# Substitutions in a nanobody against a Deinococcus N-acetyltransferase

Target, an N-acetyltransferase from Deinococcus (possibly one domain of it): MTESSQPTLHHNAERRQYELYLNGELVALAAYAQSGGTVVLNHTETAPAHQGQGYAAQVMEFALNDVRSQGLRANPQCSFAAQFVADHPEYADLVAR

Starting nanobody, numbered sequentially from its first residue: QVQLVESGGGLVQAGDSLRLSCAASGRTGRIALLAWFRQAPGKEREFVAAITAISGRTYYADSVRGRFTISKDNAKNTVNLRMNSLKSEDTAIYYCAASEGLGLDYPVEEDLYDYWGQGTQVTVSS

Predicted structure:
């Protein structure tokens, strides 16, 4: 039987964070501040029990795709976000200076 | 909806230790941050300590750092505050609080917290 739980992704605009849930439990999060037309990605969390599953990368991908879809720019301020953008040049055009 | 219920308050002597517990129930899976605040008579409510639900990172007010320890028991859905070396200045109503978001860089702002308990009284006599 394949694992029945699939990650679900959610943009919580009220709390300014992108969230990843597994079986109703929050397991990864990318928080931001918004400054004008720029989304400043300043904090990333992943549950230690779920590290190595790519959930932080999934929530970051979701966040950057959502930023693009809104016509906004990104400032990858936290170390995970900065490394993610460095490793994924398809997002370089979003980066605010 | 989340409910928070504090327990463990009481009257103790200066220098004693005390352990507070906060039981969380309801739809707790969205909680990102749990904290303790306190309000002494005639003062505004102030931040004491916080712990992130995802990674367990802890934060402390300067006045309690080194004396108080916040911890989380995932199996019991509780957050605990162990208070050592209590002083009369620690006399206050202690409130458990929870937030679905991290939002800003610091967990000290009351406005970040969506859910609050009723409070438990801690009184430290000299």
């Amino acid at each position: 039987m394949t694992e029945s739980s699939q990650p679900t992704l959610h943009h919580n605009a009220e709390r300014r964070q992108y969230e990843l849930y597994l079986n109703g439990e929050l397991v990864a999060l990318a928080a931001y501040a918004q400054s004008g037309g720029t989304v400043v990605l300043n904090h990333t969390e992943t549950a230690p029990a779920h590290q190595g599953q790519g959930y932080a990368a999934q929530v970051m991908e979701f966040a950057l795709n959502d930023v693009r879809s809104q016509g906004l720019r990104a400032n990858p301020q936290c170390s995970f976000a900065a490394q993610f953008v460095a490793d994924h040049p398809e997002y370089a055009d979003l980066v605010a200076r | 909806q989340v409910q928070l219920v504090e327990s463990g308050g009481g009257l103790v002597q200066a220098g004693d230790s005390l352990r507070l517990s906060c039981a969380a129930s309801g739809r707790t899976g969205r909680i990102a941050l749990l904290a303790w605040f306190r309000q002494a008579p005639g003062k505004e409510r102030e931040f004491v300590a916080a712990i992130t639900a995802i990674s367990g990172r802890t934060y402390y007010a300067d006045s309690v750092r080194g004396r108080f320890t916040i911890s989380k028991d995932n199996a019991k859905n509780t957050v605990n505050l162990r208070m050592n070396s209590l002083k009369s200045e620690d006399t206050a109503i202690y409130y458990c609080a929870a937030s679905e978001g991290l939002g800003l860089d610091y967990p000290v702002e009351e406005d970040l917290y969506d859910y609050w308990g009723q409070g438990t009284q801690v009184t430290v006599s000299s």

Every structure, contact and outcome described here is a model's prediction; none has been measured in an experiment.

## Leucine 102 to glutamine

In our computational screen, leucine 102 to glutamine is predicted to weaken binding by a wide margin, so the starting design remains the template, the design that each new one is built on and compared with. Leu102 sits in CDR3 of the binder. In the template its side chain rests against the target's Leu29 and Glu45, and its backbone hydrogen-bonds to the target's Gln17. The glutamine design has no reliably modelled placement, so its new contacts cannot be read. A likely reason for the drop is polarity: glutamine is a poorer partner than leucine for a greasy residue such as Leu29.

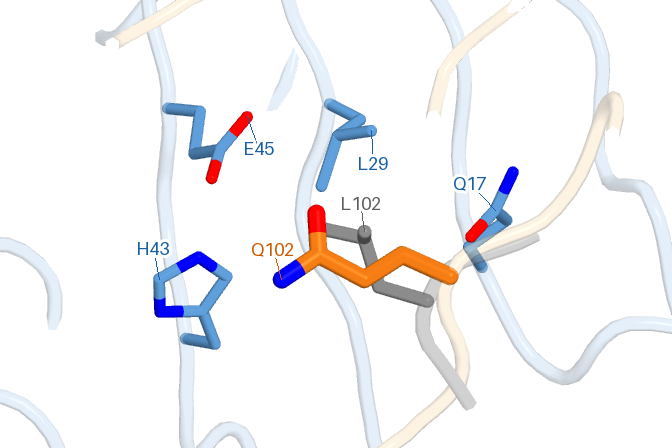
Close-up of leucine 102 to glutamine with the target's Gln17, Leu29, His43 and Glu45; the old side chain is gray, the new one orange and the target's residues blue. Dashes in these pictures mark polar contacts in a single prediction; the text goes by what most predictions agree on, which may be fewer bonds.

## Arginine 30 to serine, with proline 107 to leucine

Put simply, arginine 30 to serine together with proline 107 to leucine is expected to make this binder stick to the target more tightly. The pair is carried forward as the new template. Arg30, in CDR1, lies against the target's Tyr21, and Ser30 keeps that contact despite being smaller and uncharged. Position 107, in CDR3, has no steady contact with the target before or after. The one gain lies elsewhere in CDR3, where the binder's Leu104 now rests against the target's His43. The two substitutions were made together, so neither can be credited alone, and the contacts only partly account for the gain.

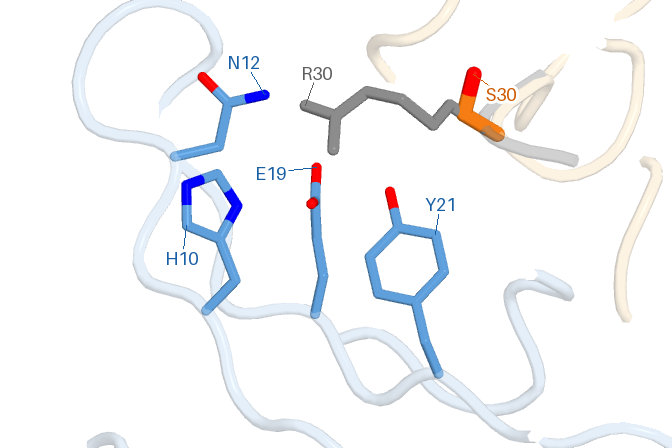
Close-up of arginine 30 to serine with the target's His10, Asn12, Glu19 and Tyr21.

## Alanine 32 to tyrosine, with tyrosine 106 to threonine

If alanine 32 to tyrosine and tyrosine 106 to threonine are applied to the binder, binding is predicted to go down sharply. The template stays as it was. Ala32, in CDR1, makes only slight contact with the target's Leu26 and Leu29, while Tyr106, in CDR3, grazes the target's Arg16. The model does not settle on a pose for the double variant, so the fate of these contacts is unknown. Tyrosine is much larger than alanine and may not fit at position 32, but this design cannot separate that effect from the change at 106.

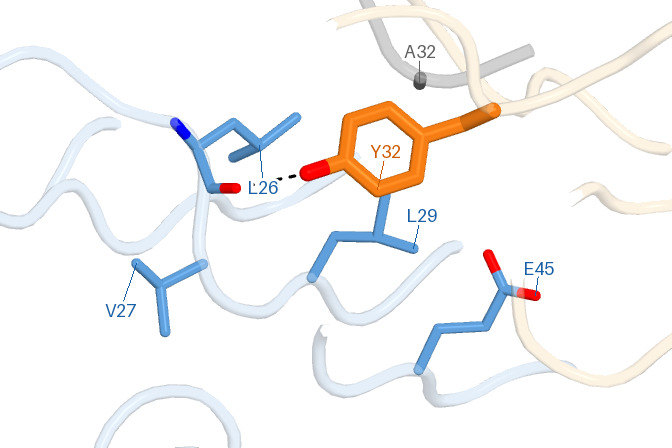
Close-up of alanine 32 to tyrosine with the target's Leu26, Val27, Leu29 and Glu45.

## Serine 99 to tryptophan

The complex between the target and the serine 99 to tryptophan variant is predicted to bind far less tightly than the running best, which is kept. Ser99 lies early in CDR3 and has only a marginal contact with the target's Arg15. There is little interaction to lose here, so the harm more likely comes from what is added: tryptophan is the bulkiest of the standard side chains and may disturb its surroundings. That remains an inference, because the variant's pose is too uncertain to show where the ring goes.

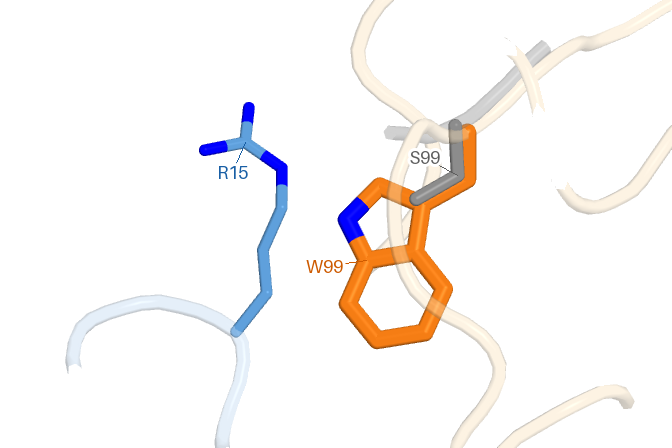
Close-up of serine 99 to tryptophan with the target's Arg15.

## Alanine 32 to histidine

Alanine 32 to histidine on the target: probable impairment, and a large one by prediction. The template is unchanged. This design tests position 32 alone. Ala32 offers the target's Leu26 and Leu29 only a light touch, and histidine brings a larger, more polar ring to that spot. Size is a plausible cause, and it would also suit the poor result with tyrosine here. Once again the modelled complex is not dependable enough to reveal the new contacts.

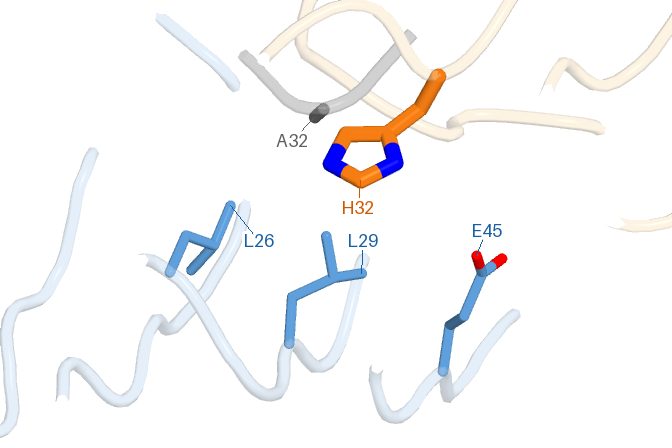
Close-up of alanine 32 to histidine with the target's Leu26, Leu29 and Glu45.

## Glycine 101 to serine

In our computational screen, glycine 101 to serine is predicted to strengthen binding, and it becomes the new template. Gly101, in CDR3, has no side chain beyond a hydrogen and only skims the target's Arg15 and Gln17. Ser101 lies against Arg15 and hydrogen-bonds to it. Next door, the binder's Glu100 gains a salt bridge with the same arginine, while Leu112 gives up a backbone hydrogen bond to it. Since this is a single substitution, the gain belongs to it, probably because a small polar side chain suits a charged neighbor.

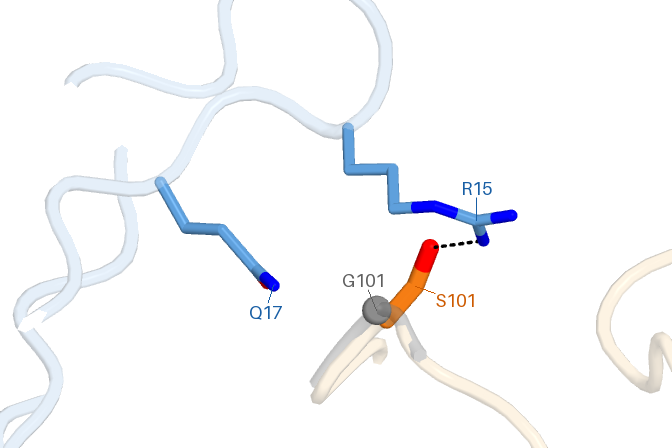
Close-up of glycine 101 to serine with the target's Arg15 and Gln17.

## Serine 101 to arginine, with leucine 102 to asparagine

Put simply, serine 101 to arginine with leucine 102 to asparagine is expected to make this binder stick to the target much less tightly. The template holds its place. It has Ser101 hydrogen-bonded to the target's Arg15, and Leu102 resting on Leu29 and Glu45. The double variant yields no trustworthy pose. Two problems are plausible: arginine puts a positive charge near the positive Arg15, and asparagine, like glutamine before it, replaces a greasy side chain with a polar one. Their shares cannot be separated.

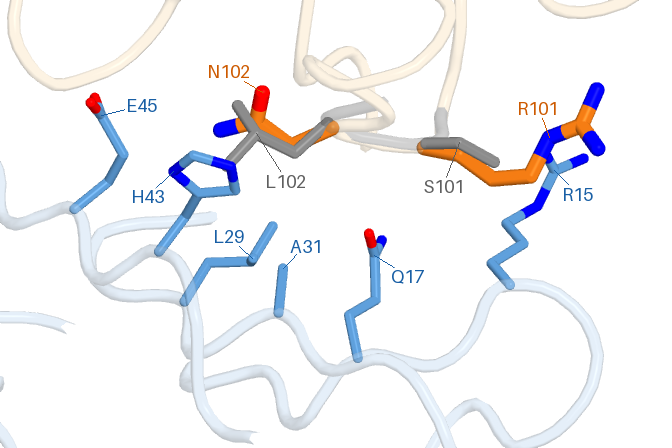
Close-up of leucine 102 to asparagine and serine 101 to arginine, laid onto the earlier design's pose, with the target's Arg15, Gln17, Leu29, Ala31, His43 and Glu45.

## Tyrosine 106 to leucine

If tyrosine 106 to leucine is applied to the binder, binding is predicted to go down, though not drastically. The template stays. Tyr106 has a faint contact with the target's Arg16, and Leu106 has no steady contact at all. That is a small loss, and it does not fully explain the result. The tyrosine may matter in some way that the listed contacts do not capture.

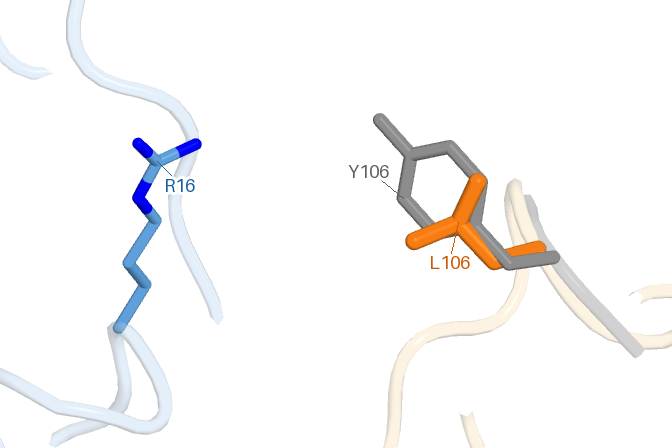
Close-up of tyrosine 106 to leucine with the target's Arg16.

## Isoleucine 54 to leucine, with serine 101 to glutamate

The complex between the target and the isoleucine 54 to leucine, serine 101 to glutamate variant is predicted to bind less tightly than the running best, which is retained. Ile54, in CDR2, nestles against the target's Leu26, Val27, Ala28, Leu29, Glu45, Thr46 and Ala47; Leu54 keeps all of these except Thr46. Glu101 still lies against Arg15 but loses the hydrogen bond that Ser101 made. The binder's Leu102 also picks up a contact with His43, which evidently does not compensate. Opposite charge alone, then, does not make glutamate a success beside Arg15, though the paired change leaves the blame undivided.

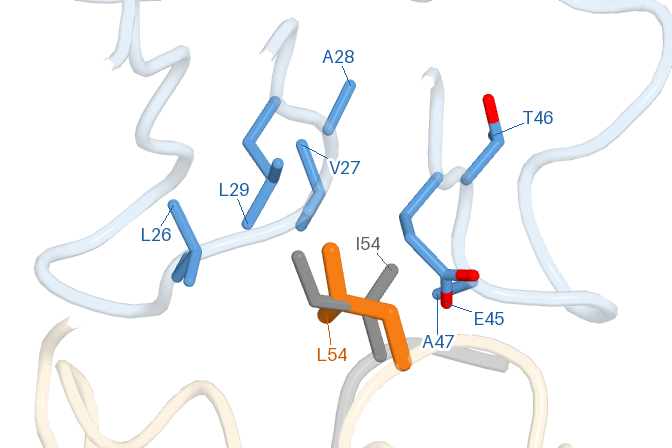
Close-up of isoleucine 54 to leucine with the target's Leu26, Val27, Ala28, Leu29, Glu45, Thr46 and Ala47.

## Isoleucine 54 to phenylalanine, with arginine 57 to valine

Isoleucine 54 to phenylalanine with arginine 57 to valine on the target: probable impairment, predicted to be severe. The template is not replaced. Both residues are in CDR2. Ile54 fills the broad greasy contact just described, and Arg57 forms a salt bridge with the target's Glu45. Valine is uncharged and cannot form that bridge, which is a likely part of the loss. Phenylalanine's bulk may add to it, but the variant has no firm modelled pose and the two effects are not isolated.

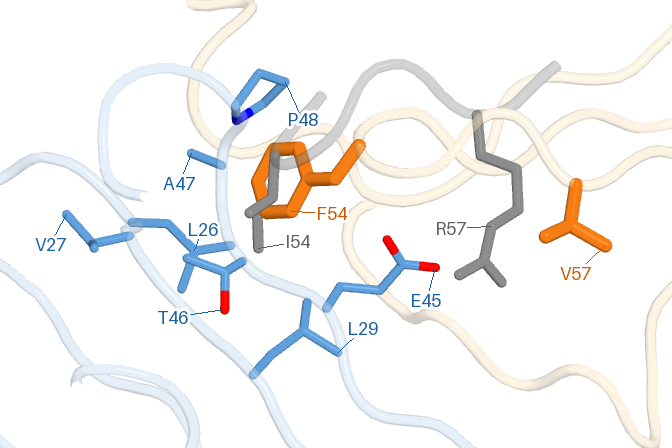
Close-up of isoleucine 54 to phenylalanine and arginine 57 to valine with the target's Leu26, Val27, Leu29, Glu45, Thr46, Ala47 and Pro48.

## Threonine 52 to asparagine, with serine 55 to asparagine

In our computational screen, threonine 52 to asparagine with serine 55 to asparagine is predicted to weaken binding greatly, and the template stands. Both CDR2 residues serve the target's Glu45: Thr52 hydrogen-bonds to it and lies against it, while Ser55 hydrogen-bonds to it through both backbone and side chain. Asparagine is also polar, so polarity alone does not secure this site. Its larger size may be the difficulty, but without a dependable pose that is only a guess.

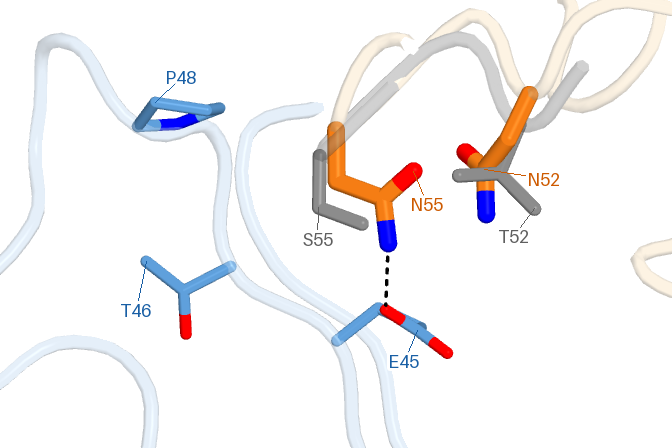
Close-up of serine 55 to asparagine and threonine 52 to asparagine with the target's Glu45, Thr46 and Pro48.

## Aspartate 114 to glutamine

Put simply, aspartate 114 to glutamine is expected to make this binder stick to the target less tightly. The template is kept. Asp114, late in CDR3, forms a salt bridge with the target's Arg15. Gln114 manages only a glancing contact. The probable reason is charge: glutamine is neutral, so it cannot form a salt bridge with the arginine.

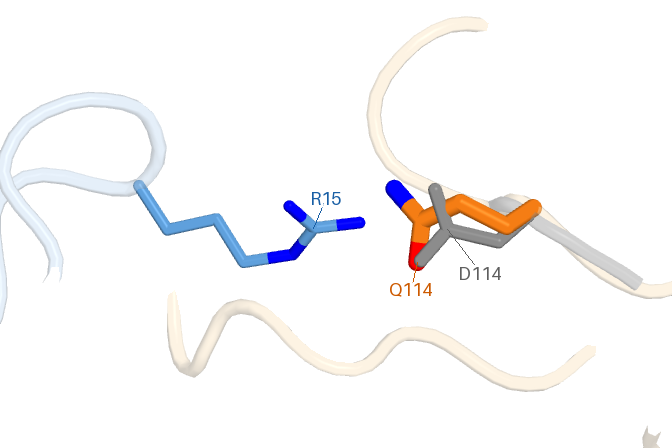
Close-up of aspartate 114 to glutamine with the target's Arg15.

## Serine 55 to isoleucine

If serine 55 to isoleucine is applied to the binder, binding is predicted to go down steeply, so the template remains. Ser55's hydrogen bonds to the target's Glu45, one from the backbone and one from the side chain, both disappear. Ile55 merely rests against Glu45. An all-hydrocarbon side chain cannot hydrogen-bond to a charged residue, which probably accounts for much of the loss.

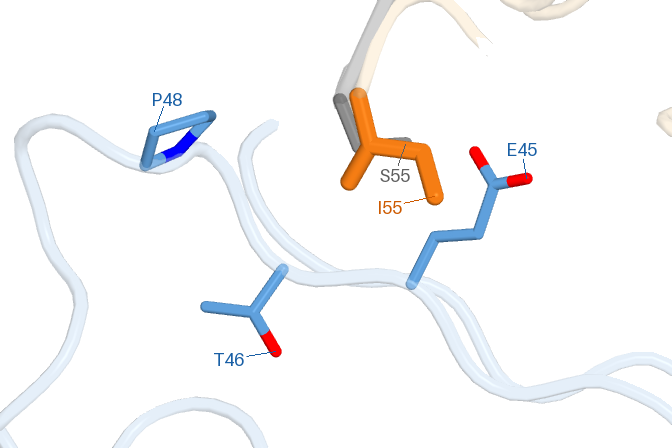
Close-up of serine 55 to isoleucine with the target's Glu45, Thr46 and Pro48.

## Serine 99 to glutamate, with tyrosine 106 to serine

The complex between the target and the serine 99 to glutamate, tyrosine 106 to serine variant is predicted to bind far less tightly than the running best, which does not change. Glu99 does gain a salt bridge with the target's Arg15. Against that, Ser106 loses the slight contact with Arg16, and the binder's Ile54 no longer touches Val27. These losses look too small to explain so large a drop. A new salt bridge is evidently no guarantee of a better design.

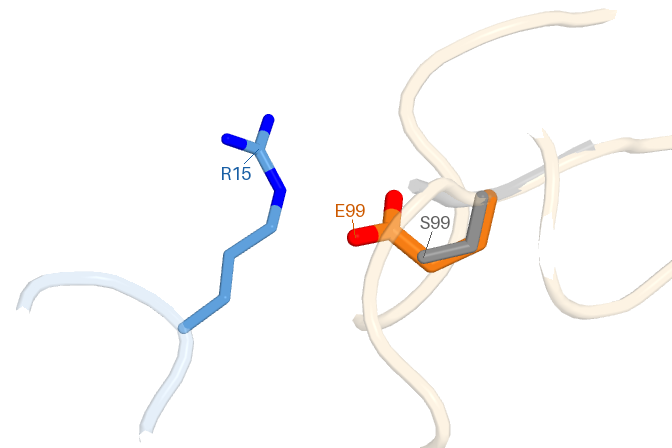
Close-up of serine 99 to glutamate with the target's Arg15.

## Aspartate 105 to serine, with tyrosine 106 to tryptophan

Aspartate 105 to serine with tyrosine 106 to tryptophan on the target: probable impairment, again predicted to be large. The template is unaltered. Asp105, in CDR3, lightly touches the target's Asn42 and His43, and Ser105 keeps only the touch on His43. Trp106 has no steady contact, although it is aromatic like tyrosine. The contacts lost are minor and leave most of the drop unexplained.

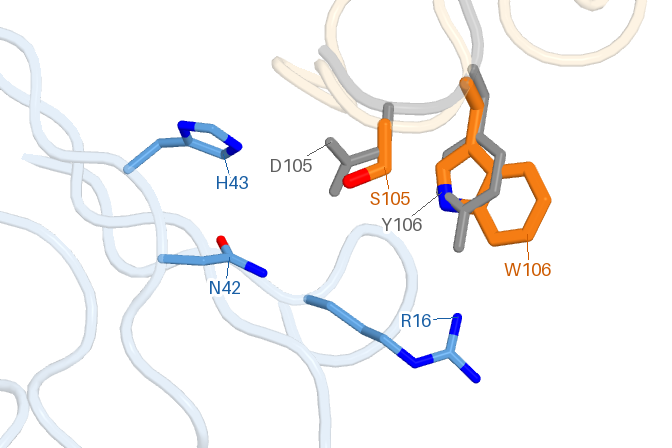
Close-up of aspartate 105 to serine and tyrosine 106 to tryptophan with the target's Arg16, Asn42 and His43.

## Tyrosine 106 to glycine, with valine 108 to threonine

In our computational screen, tyrosine 106 to glycine with valine 108 to threonine is predicted to weaken binding, and the template is kept. Gly106 loses the faint contact with the target's Arg16. Position 108, also in CDR3, has no steady contact with either residue. The modelled interface gives little reason for the result, and the pairing leaves it unassigned.

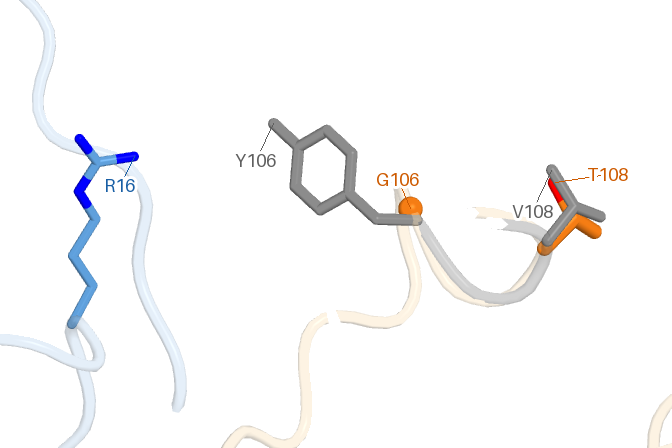
Close-up of tyrosine 106 to glycine and valine 108 to threonine with the target's Arg16.

## The best design and what this target wants

The overall best carries serine 30, leucine 107 and serine 101, and is predicted to bind far more tightly than the starting design, with moderate confidence in its interface: QVQLVESGGGLVQAGDSLRLSCAASGRTGSIALLAWFRQAPGKEREFVAAITAISGRTYYADSVRGRFTISKDNAKNTVNLRMNSLKSEDTAIYYCAASESLGLDYLVEEDLYDYWGQGTQVTVSS

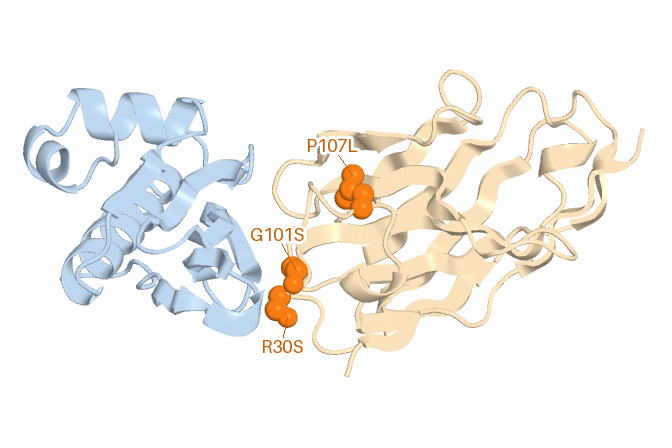
The whole final complex, with the target pale blue, the binder pale orange and the side chains that differ from the start shown as orange spheres.

The predictions favor a binder that answers three features of this target. The first is Arg15, which calls for negative charge and small polar groups: aspartate at 114, glutamate at 100 and serine at 101. Losing the charge at 114 is predicted to hurt, and arginine or glutamate at 101 fared worse, though each was tested with a second change.

The second is Glu45, served by Thr52, Ser55 and Arg57. Serine is favored at 55, where isoleucine alone did badly and asparagine did badly in a pair. Threonine 52 and arginine 57 are best kept, on the weaker evidence of paired changes.

The third is the greasy patch around Leu26, Val27 and Leu29. It favors isoleucine at 54, again judged only from pairs, and leucine at 102, where both polar replacements failed, one of them alone.

Some positions with little contact still look sensitive. Alanine 32 and serine 99 are best left small, since every larger side chain tried there was predicted to do much worse. Tyrosine 106 is best left alone: all five replacements lost ground, although only leucine was tested by itself and the contacts do not say why.